Edits to a 66-residue minibinder against a galectin

The target was a galectin from Boreoeutheria, possibly a single domain of the protein.

Target sequence: MRKLVFALNLTCYPFSYGFVINLGQGTDKLNLHFNPRFSESTIACNSLDGSNWGQEQRADHLCFSPGSEVKFTVTFESDKFKVKLPDGHELTFPNRLGHSHLSYLSVRGGFNTTSFKLKE

Starting binder sequence: MKPKFKVEAIEDEDGDLLITGPPGFNQLIINLDGDELRIQVVNEDGEVVNVSVSKDMREKVIKILQ

Here is the predicted structure of the unmutated complex.
Amino acid sequence: MRKLVFALNLTCYPFSYGFVINLGQGTDKLNLHFNPRFSESTIACNSLDGSNWGQEQRADHLCFSPGSEVKFTVTFESDKFKVKLPDGHELTFPNRLGHSHLSYLSVRGGFNTTSFKLKE
Amino acid sequence: MKPKFKVEAIEDEDGDLLITGPPGFNQLIINLDGDELRIQVVNEDGEVVNVSVSKDMREKVIKILQ
């Protein structure tokens, strides 16, 4: 079990469309694509295997807004990811690709400054 | 590049890796290729800064990813 803590300062001006946290083995091999989308008021999660996106899983619990500092805790268990949102609500996403180790992590999108914490 | 950019990889008081980017930072990339760890920060102008970490911190990052 591994925990990744992401602290992001979301931009408030100009408006942010969202951001992405990717975890996997490369740009085309993602166990988790975690994508809050402010324009759609949703959090989209998916997996990517080569050129093949899986079935998108959506959550409507968007408890944070542009212009705030937000903290996410991603817990990687062998069969799933658990994403703790800033208000303590927890989303889950299955580990569809089955790989238990990560060799690629990226965070991109509408933030100006960020701090990342990597925990055991 | 500390005076103009605060791209730092330091151990915080809890022993966790803390990576902070400069103003305008909008991308962080961590790649492990074999045993070579690369950490990159990208600003909104597309400039890439490679982040150096201590040997101890490198081992912590690799342990978390594995």
């Amino acid at each position: 079990m591994r925990k990744l803590v992401f602290a992001l300062n979301l931009t408030c001006y100009p408006f942010s469309y969202g951001f992405v946290i990717n975890l996997g083995q490369g740009t085309d091999k993602l166990n988790l694509h975690f994508n809050p989308r402010f324009s759609e008021s949703t959090i989209a999660c998916n997996s990517l295997d080569g050129s093949n996106w899986g079935q998108e899983q959506r959550a409507d619990h968007l408890c944070f807004s542009p212009g705030s500092e937000v903290k996410f805790t991603v817990t990687f268990e062998s069969d799933k990811f658990k994403v703790k949102l800033p208000d303590g609500h927890e989303l889950t996403f299955p580990n569809r690709l089955g790989h238990s180790h990560l060799s690629y992590l990226s965070v991109r999108g509408g933030f100006n400054t960020t701090s990342f914490k990597l925990k055991e | 590049m500390k005076p103009k950019f605060k791209v730092e990889a330091i151990e915080d008081e809890d022993g966790d890796l803390l990576i902070t980017g400069p103003p305008g930072f909008n991308q962080l990339i961590i790649n492990l290729d074999g045993d070579e760890l690369r950490i990159q920060v990208v600003n909104e102008d597309g400039e890439v800064v490679n982040v150096s970490v201590s040997k101890d911190m490198r081992e912590k990052v690799i342990k978390i990813l594995q």

Nothing was measured experimentally: all structures and effects on binding are computational predictions.

Mutant 1. L18K was predicted to be tolerated, with no advantage over the starting binder, which remained the working design. In binder strand 2, Leu18 had rested against target Lys117, whereas Lys18 lay against target Thr113 and Ser115. Binder Leu17 switched its backbone hydrogen bond from target Leu118 to Phe116, and binder Ile19 lost its own to Phe116, suggesting that the strand had slipped.

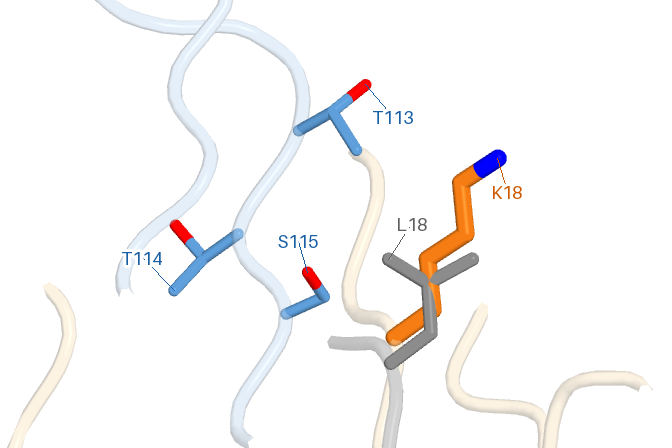
L18K near target Thr113, Thr114 and Ser115, with the old binder overlaid on the new pose (old side chain gray, new orange, target residues blue). Dashes in these pictures mark polar contacts in a single prediction; the text follows the consensus of the predictions, so the two can differ.

Mutant 2. L65I came out level in the prediction and was not kept. The helix residue Leu65 had contacted target Leu102 and hydrogen-bonded to it through the backbone. The β-branched isoleucine met target Ser103 instead, so the Leu102 interactions appeared dispensable here.

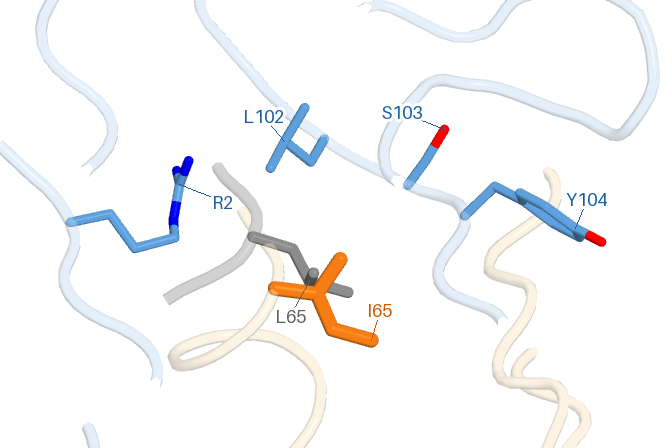
L65I with target Arg2, Leu102, Ser103 and Tyr104.

Mutant 3. G21A, I29V and K63R together gave a predicted gain and were carried into the working design. Ala21 preserved the backbone bond to target Thr114. In strand 3, Val29 settled against target Tyr104, which Ile29 had only grazed. In the helix, Lys63 had merely brushed target Arg2, whereas Arg63 formed a salt bridge with target Glu120. Both the snugger fit and the charge pair could have helped, but no edit was tested alone.

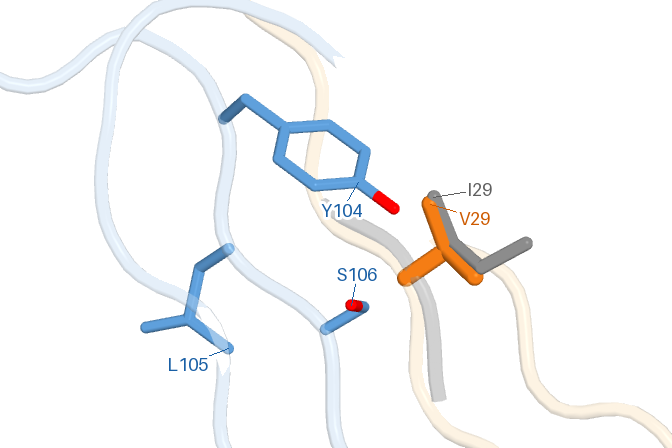
I29V with target Tyr104, Leu105 and Ser106.

Mutant 4. N31H was expected to leave affinity essentially unchanged and was not adopted. Asn31, in strand 3, had made only glancing contact with target Ser103 and Tyr104. The histidine ring lay against Tyr104, without evident benefit.

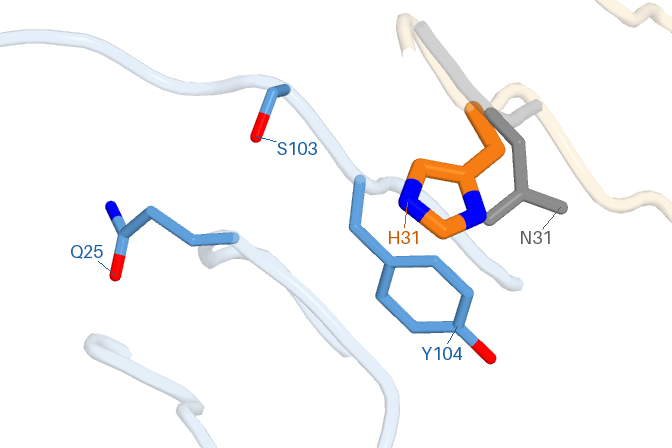
N31H with target Gln25, Ser103 and Tyr104.

Mutant 5. P22Y was predicted to be advantageous and joined the working design. Pro22, in strand 2, had skimmed target Asn112, and Tyr22 made no stable target contact, so direct interactions did not explain the result. Nearby, binder Phe25 gained contact with target Thr113 and Ser115. Removing proline's backbone constraint may have let this segment seat better.

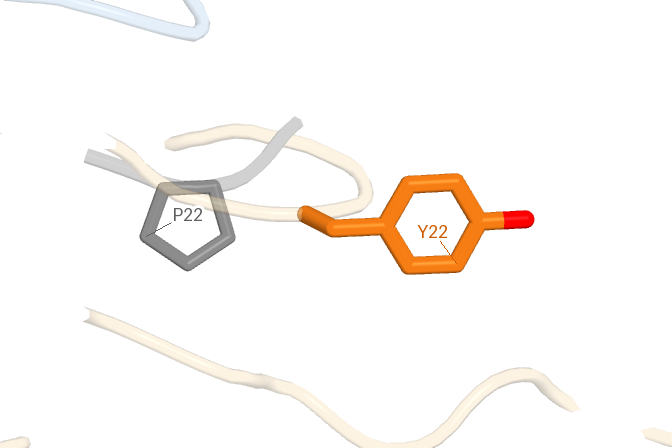
P22Y, with no target residue close enough to be drawn.

Mutant 6. Combining P23T, E44Y and L65T produced a large predicted loss, and the edits were discarded. Loop residue Thr23, like the proline, stayed at the fringe of target Asn112. In another loop, Tyr44 traded the glutamate's hydrogen bond to target Tyr13 for contact with target Gly110 and a bond to the Phe111 backbone. Thr65 let go of target Leu102. The binder shifted, and its Phe25 lost hold of target Thr113 and Ser115. No single edit could be blamed.

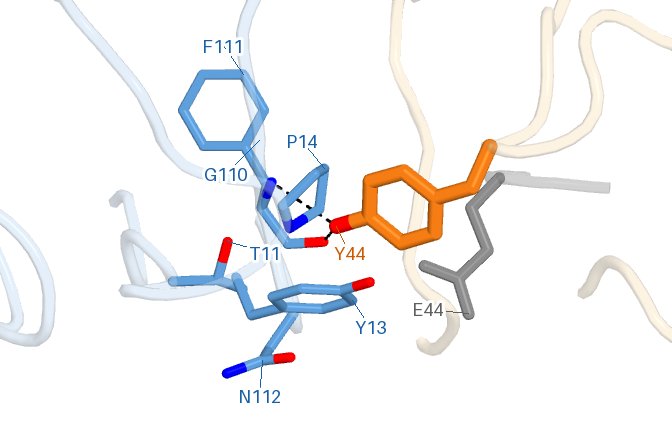
E44Y with target Tyr13, Gly110, Phe111 and Asn112.

Mutant 7. I19P was expected to reduce affinity sharply and was rejected. Pro19 still touched target Phe116 but lost the backbone hydrogen bond that Ile19 had made to it. The flanking backbone bonds, from binder Leu17 to target Leu118 and binder Ala21 to target Thr114, also disappeared. Proline has no amide hydrogen and fits β-strands poorly, so it probably disrupted the pairing along strand 2.

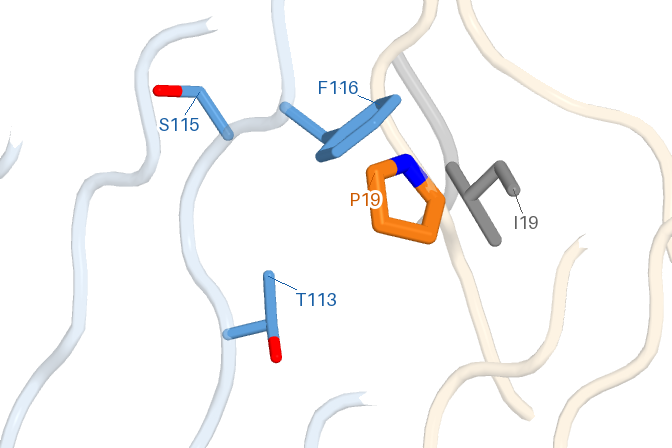
I19P near target Thr113, Ser115 and Phe116, with the old binder overlaid on the new pose.

Mutant 8. N31H, now on the background containing Tyr22, brought neither a predicted gain nor a loss and was left out. Here Asn31 already lay against target Tyr104. Histidine kept that contact and added a hydrogen bond to the backbone of target Gln25, perhaps worth little where water could compete for it.

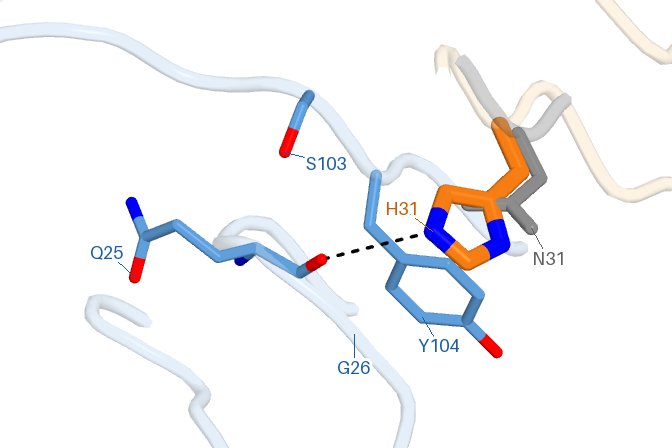
N31H with target Gln25, Gly26, Ser103 and Tyr104.

Mutant 9. M1L, N31H and D56K were predicted to be tolerated, and the working design stood. His31 again reached target Gln25 and Tyr104. Neither the binder's N-terminal residue nor helix position 56 engaged the target steadily, before or after editing, consistent with the charge reversal having no apparent effect.

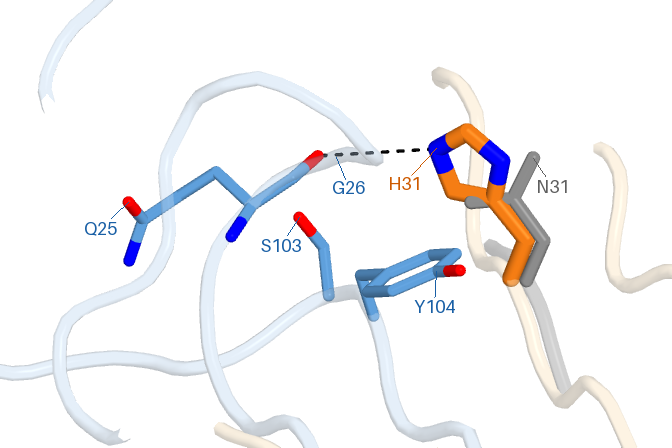
N31H beside target Gln25, Gly26, Ser103 and Tyr104.

Mutant 10. With M1L, N31H and Q40K, the prediction was again about even, and nothing was retained. His31 repeated its interactions with target Gln25 and Tyr104, while binder positions 1 and 40 (strand 4) remained free of lasting target contacts.

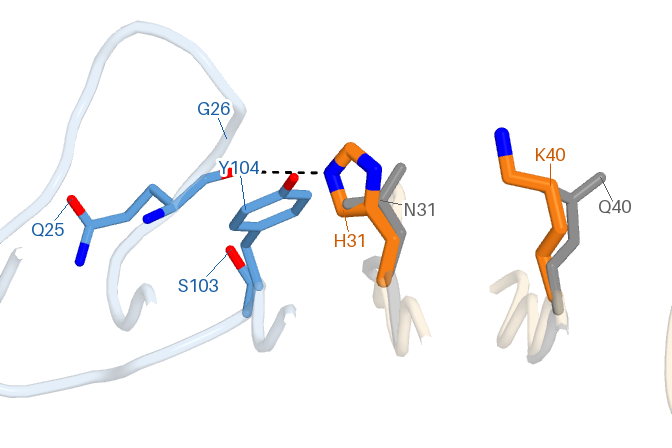
N31H and Q40K, with target Gln25, Gly26, Ser103 and Tyr104.

Mutant 11. I10V, N31H and D56K came out neither ahead nor behind in the prediction and were set aside. Shortening binder residue 10, in strand 1, removed no stable target contact, and Lys56 added none. His31 bonded to target Gln25 as before.

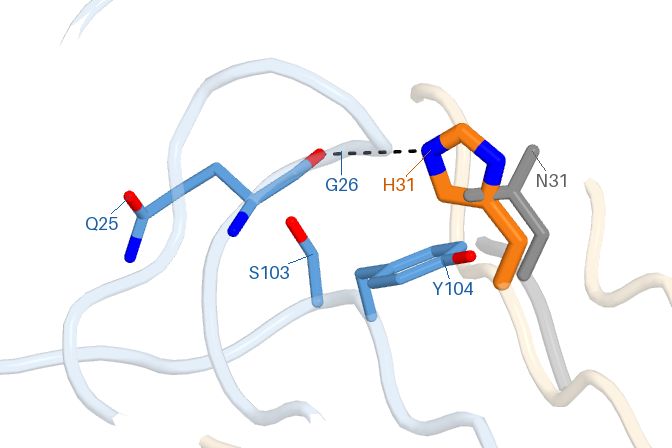
N31H alongside target Gln25, Gly26, Ser103 and Tyr104.

Mutant 12. N26L, E44P and Q66M were together predicted to be damaging and were dropped. Asn26, in strand 3, had made a backbone bond to target Gly109 and leaned on target Phe111; Leu26 kept only faint contacts. Pro44 could not replace the glutamate's hydrogen bond to target Tyr13. At the C-terminus, Met66 exchanged bonds to target His101 and Leu102 for a backbone bond to target Arg2. Any of these lost polar interactions might have contributed.

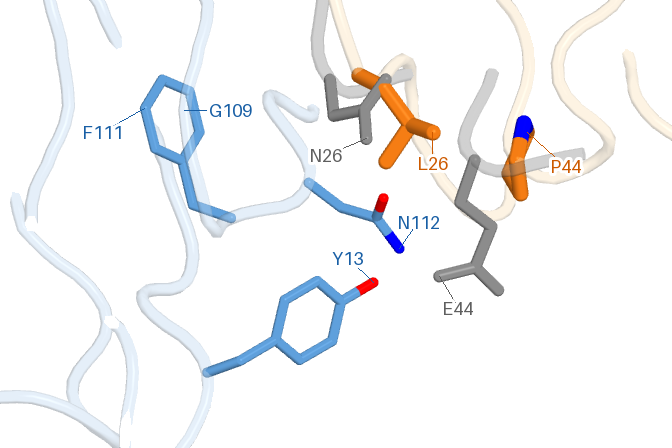
N26L and E44P with target Tyr13, Gly109, Phe111 and Asn112.

Mutant 13. V42A had a neutral predicted effect and was not carried forward. Neither valine nor alanine at this strand 4 position made steady contact with the target, which probably explained the tolerance.

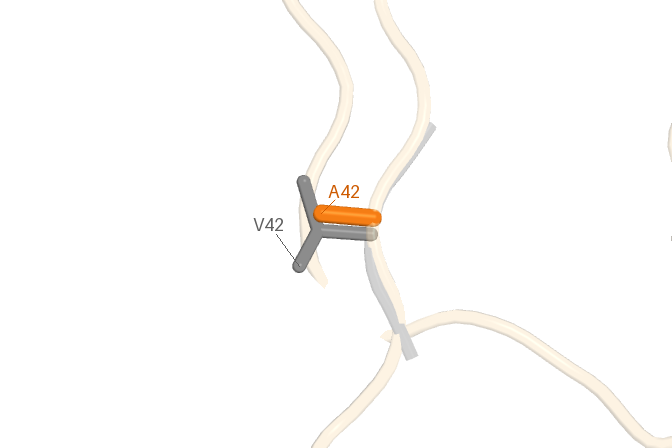
V42A, with no target residue near enough to be drawn.

Mutant 14. I19L, I64Y and Q66Y came out behind in the prediction, leaving the working design unchanged. Leu19 preserved both the backbone bond and the contact with target Phe116. In the helix, Tyr64 kept target Leu118 and Glu120 but gave up Leu4 for Lys119. Tyr66 rested on target His101 and bonded through its backbone to Arg2, losing the glutamine's bonds to His101 and Leu102. The bulky rings may have fitted poorly, although the edits were not separated.

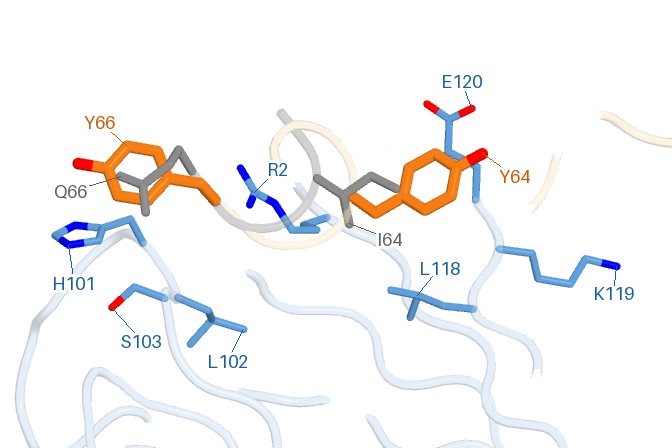
I64Y and Q66Y with target Arg2, His101, Leu102, Leu118, Lys119 and Glu120.

Mutant 15. P23S, F25Y and L65Y caused a large predicted loss and were not kept. The binder moved, and Ser23 gained a backbone bond to target Asn112. Tyr25, in strand 3, left the phenylalanine's site on target Thr113 and Ser115 for Phe111 and Thr114, hydrogen-bonding to the latter. Tyr65 disengaged from target Leu102, and binder Asn26, Leu28 and Asn31 lost their contacts with target Phe111, Phe116 and Tyr104, respectively. The new bonds apparently could not offset this wider loosening.

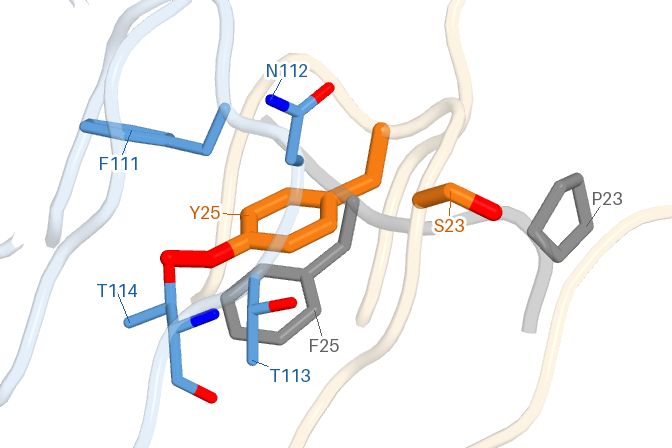
F25Y and P23S near target Phe111, Asn112, Thr113 and Thr114, with the old binder overlaid on the new pose.

Mutant 16. F25Y alone was expected to reduce affinity, though less severely than mutant 15, and was rejected. Tyr25 held on to target Thr113 and added backbone hydrogen bonding to Asn112, but lost contact with Ser115. Binder Leu17 also lost its side-chain contact with target Leu118. The added hydroxyl probably suited this site less well than an entirely nonpolar ring.

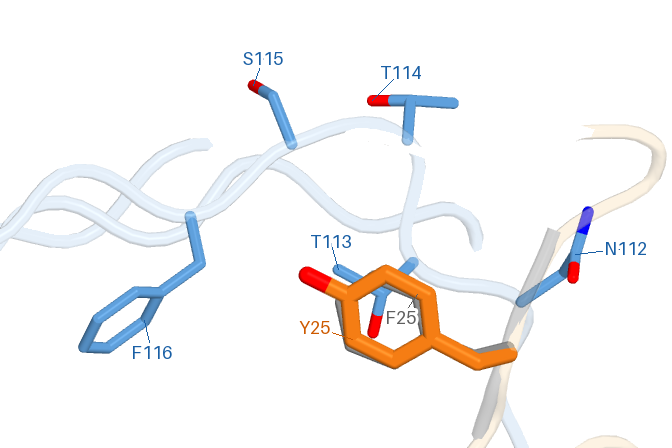
F25Y with target Asn112, Thr113, Thr114, Ser115 and Phe116.

The best design overall was mutant 5, carrying G21A, P22Y, I29V and K63R. It came out far ahead of the starting binder in the prediction, with a confidently modelled interface.

Final binder sequence: MKPKFKVEAIEDEDGDLLITAYPGFNQLVINLDGDELRIQVVNEDGEVVNVSVSKDMREKVIRILQ

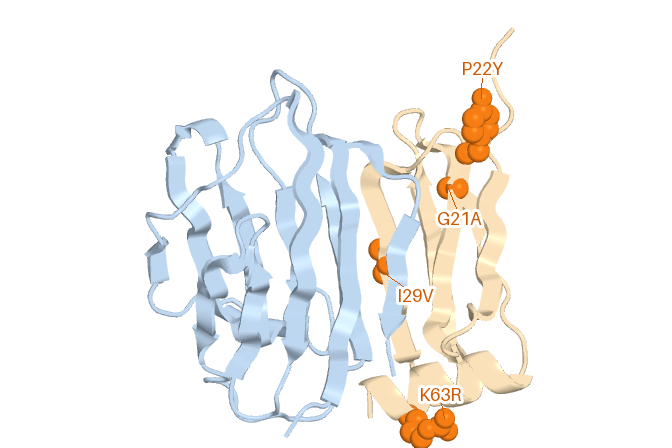
The final complex, with the target pale blue, the binder pale orange and side chains that differ from the start as orange spheres.

The predictions favored a binder that paired its backbone with the target along two stretches: binder residues 17, 19 and 21 with target Leu118, Phe116 and Thr114, and binder residues 26, 28, 30 and 32 with target Gly109, Val107, Leu105 and Ser103. Nonpolar side chains accompanied this pairing, with binder Ile19, Leu28 and Ile30 on target Phe116, and binder Leu17, Val61 and Ile64 on target Leu118. Phenylalanine was preferred at binder position 25, and tyrosine over proline at 22. The favored design also placed Val29 on target Tyr104 and made polar links from binder Asp12, Glu44, Arg63 and Gln66 to target Lys117, Tyr13, Glu120 and His101, respectively, although their individual contributions were not isolated.

The predictions argued against proline at binder position 19 and tyrosine at 25 and, less certainly, against combined edits that disturbed Asn26, Glu44, Ile64 or Gln66. An extra hydrogen bond at position 31 and edits at positions away from steady contact (1, 10, 40, 42 and 56) offered no predicted benefit.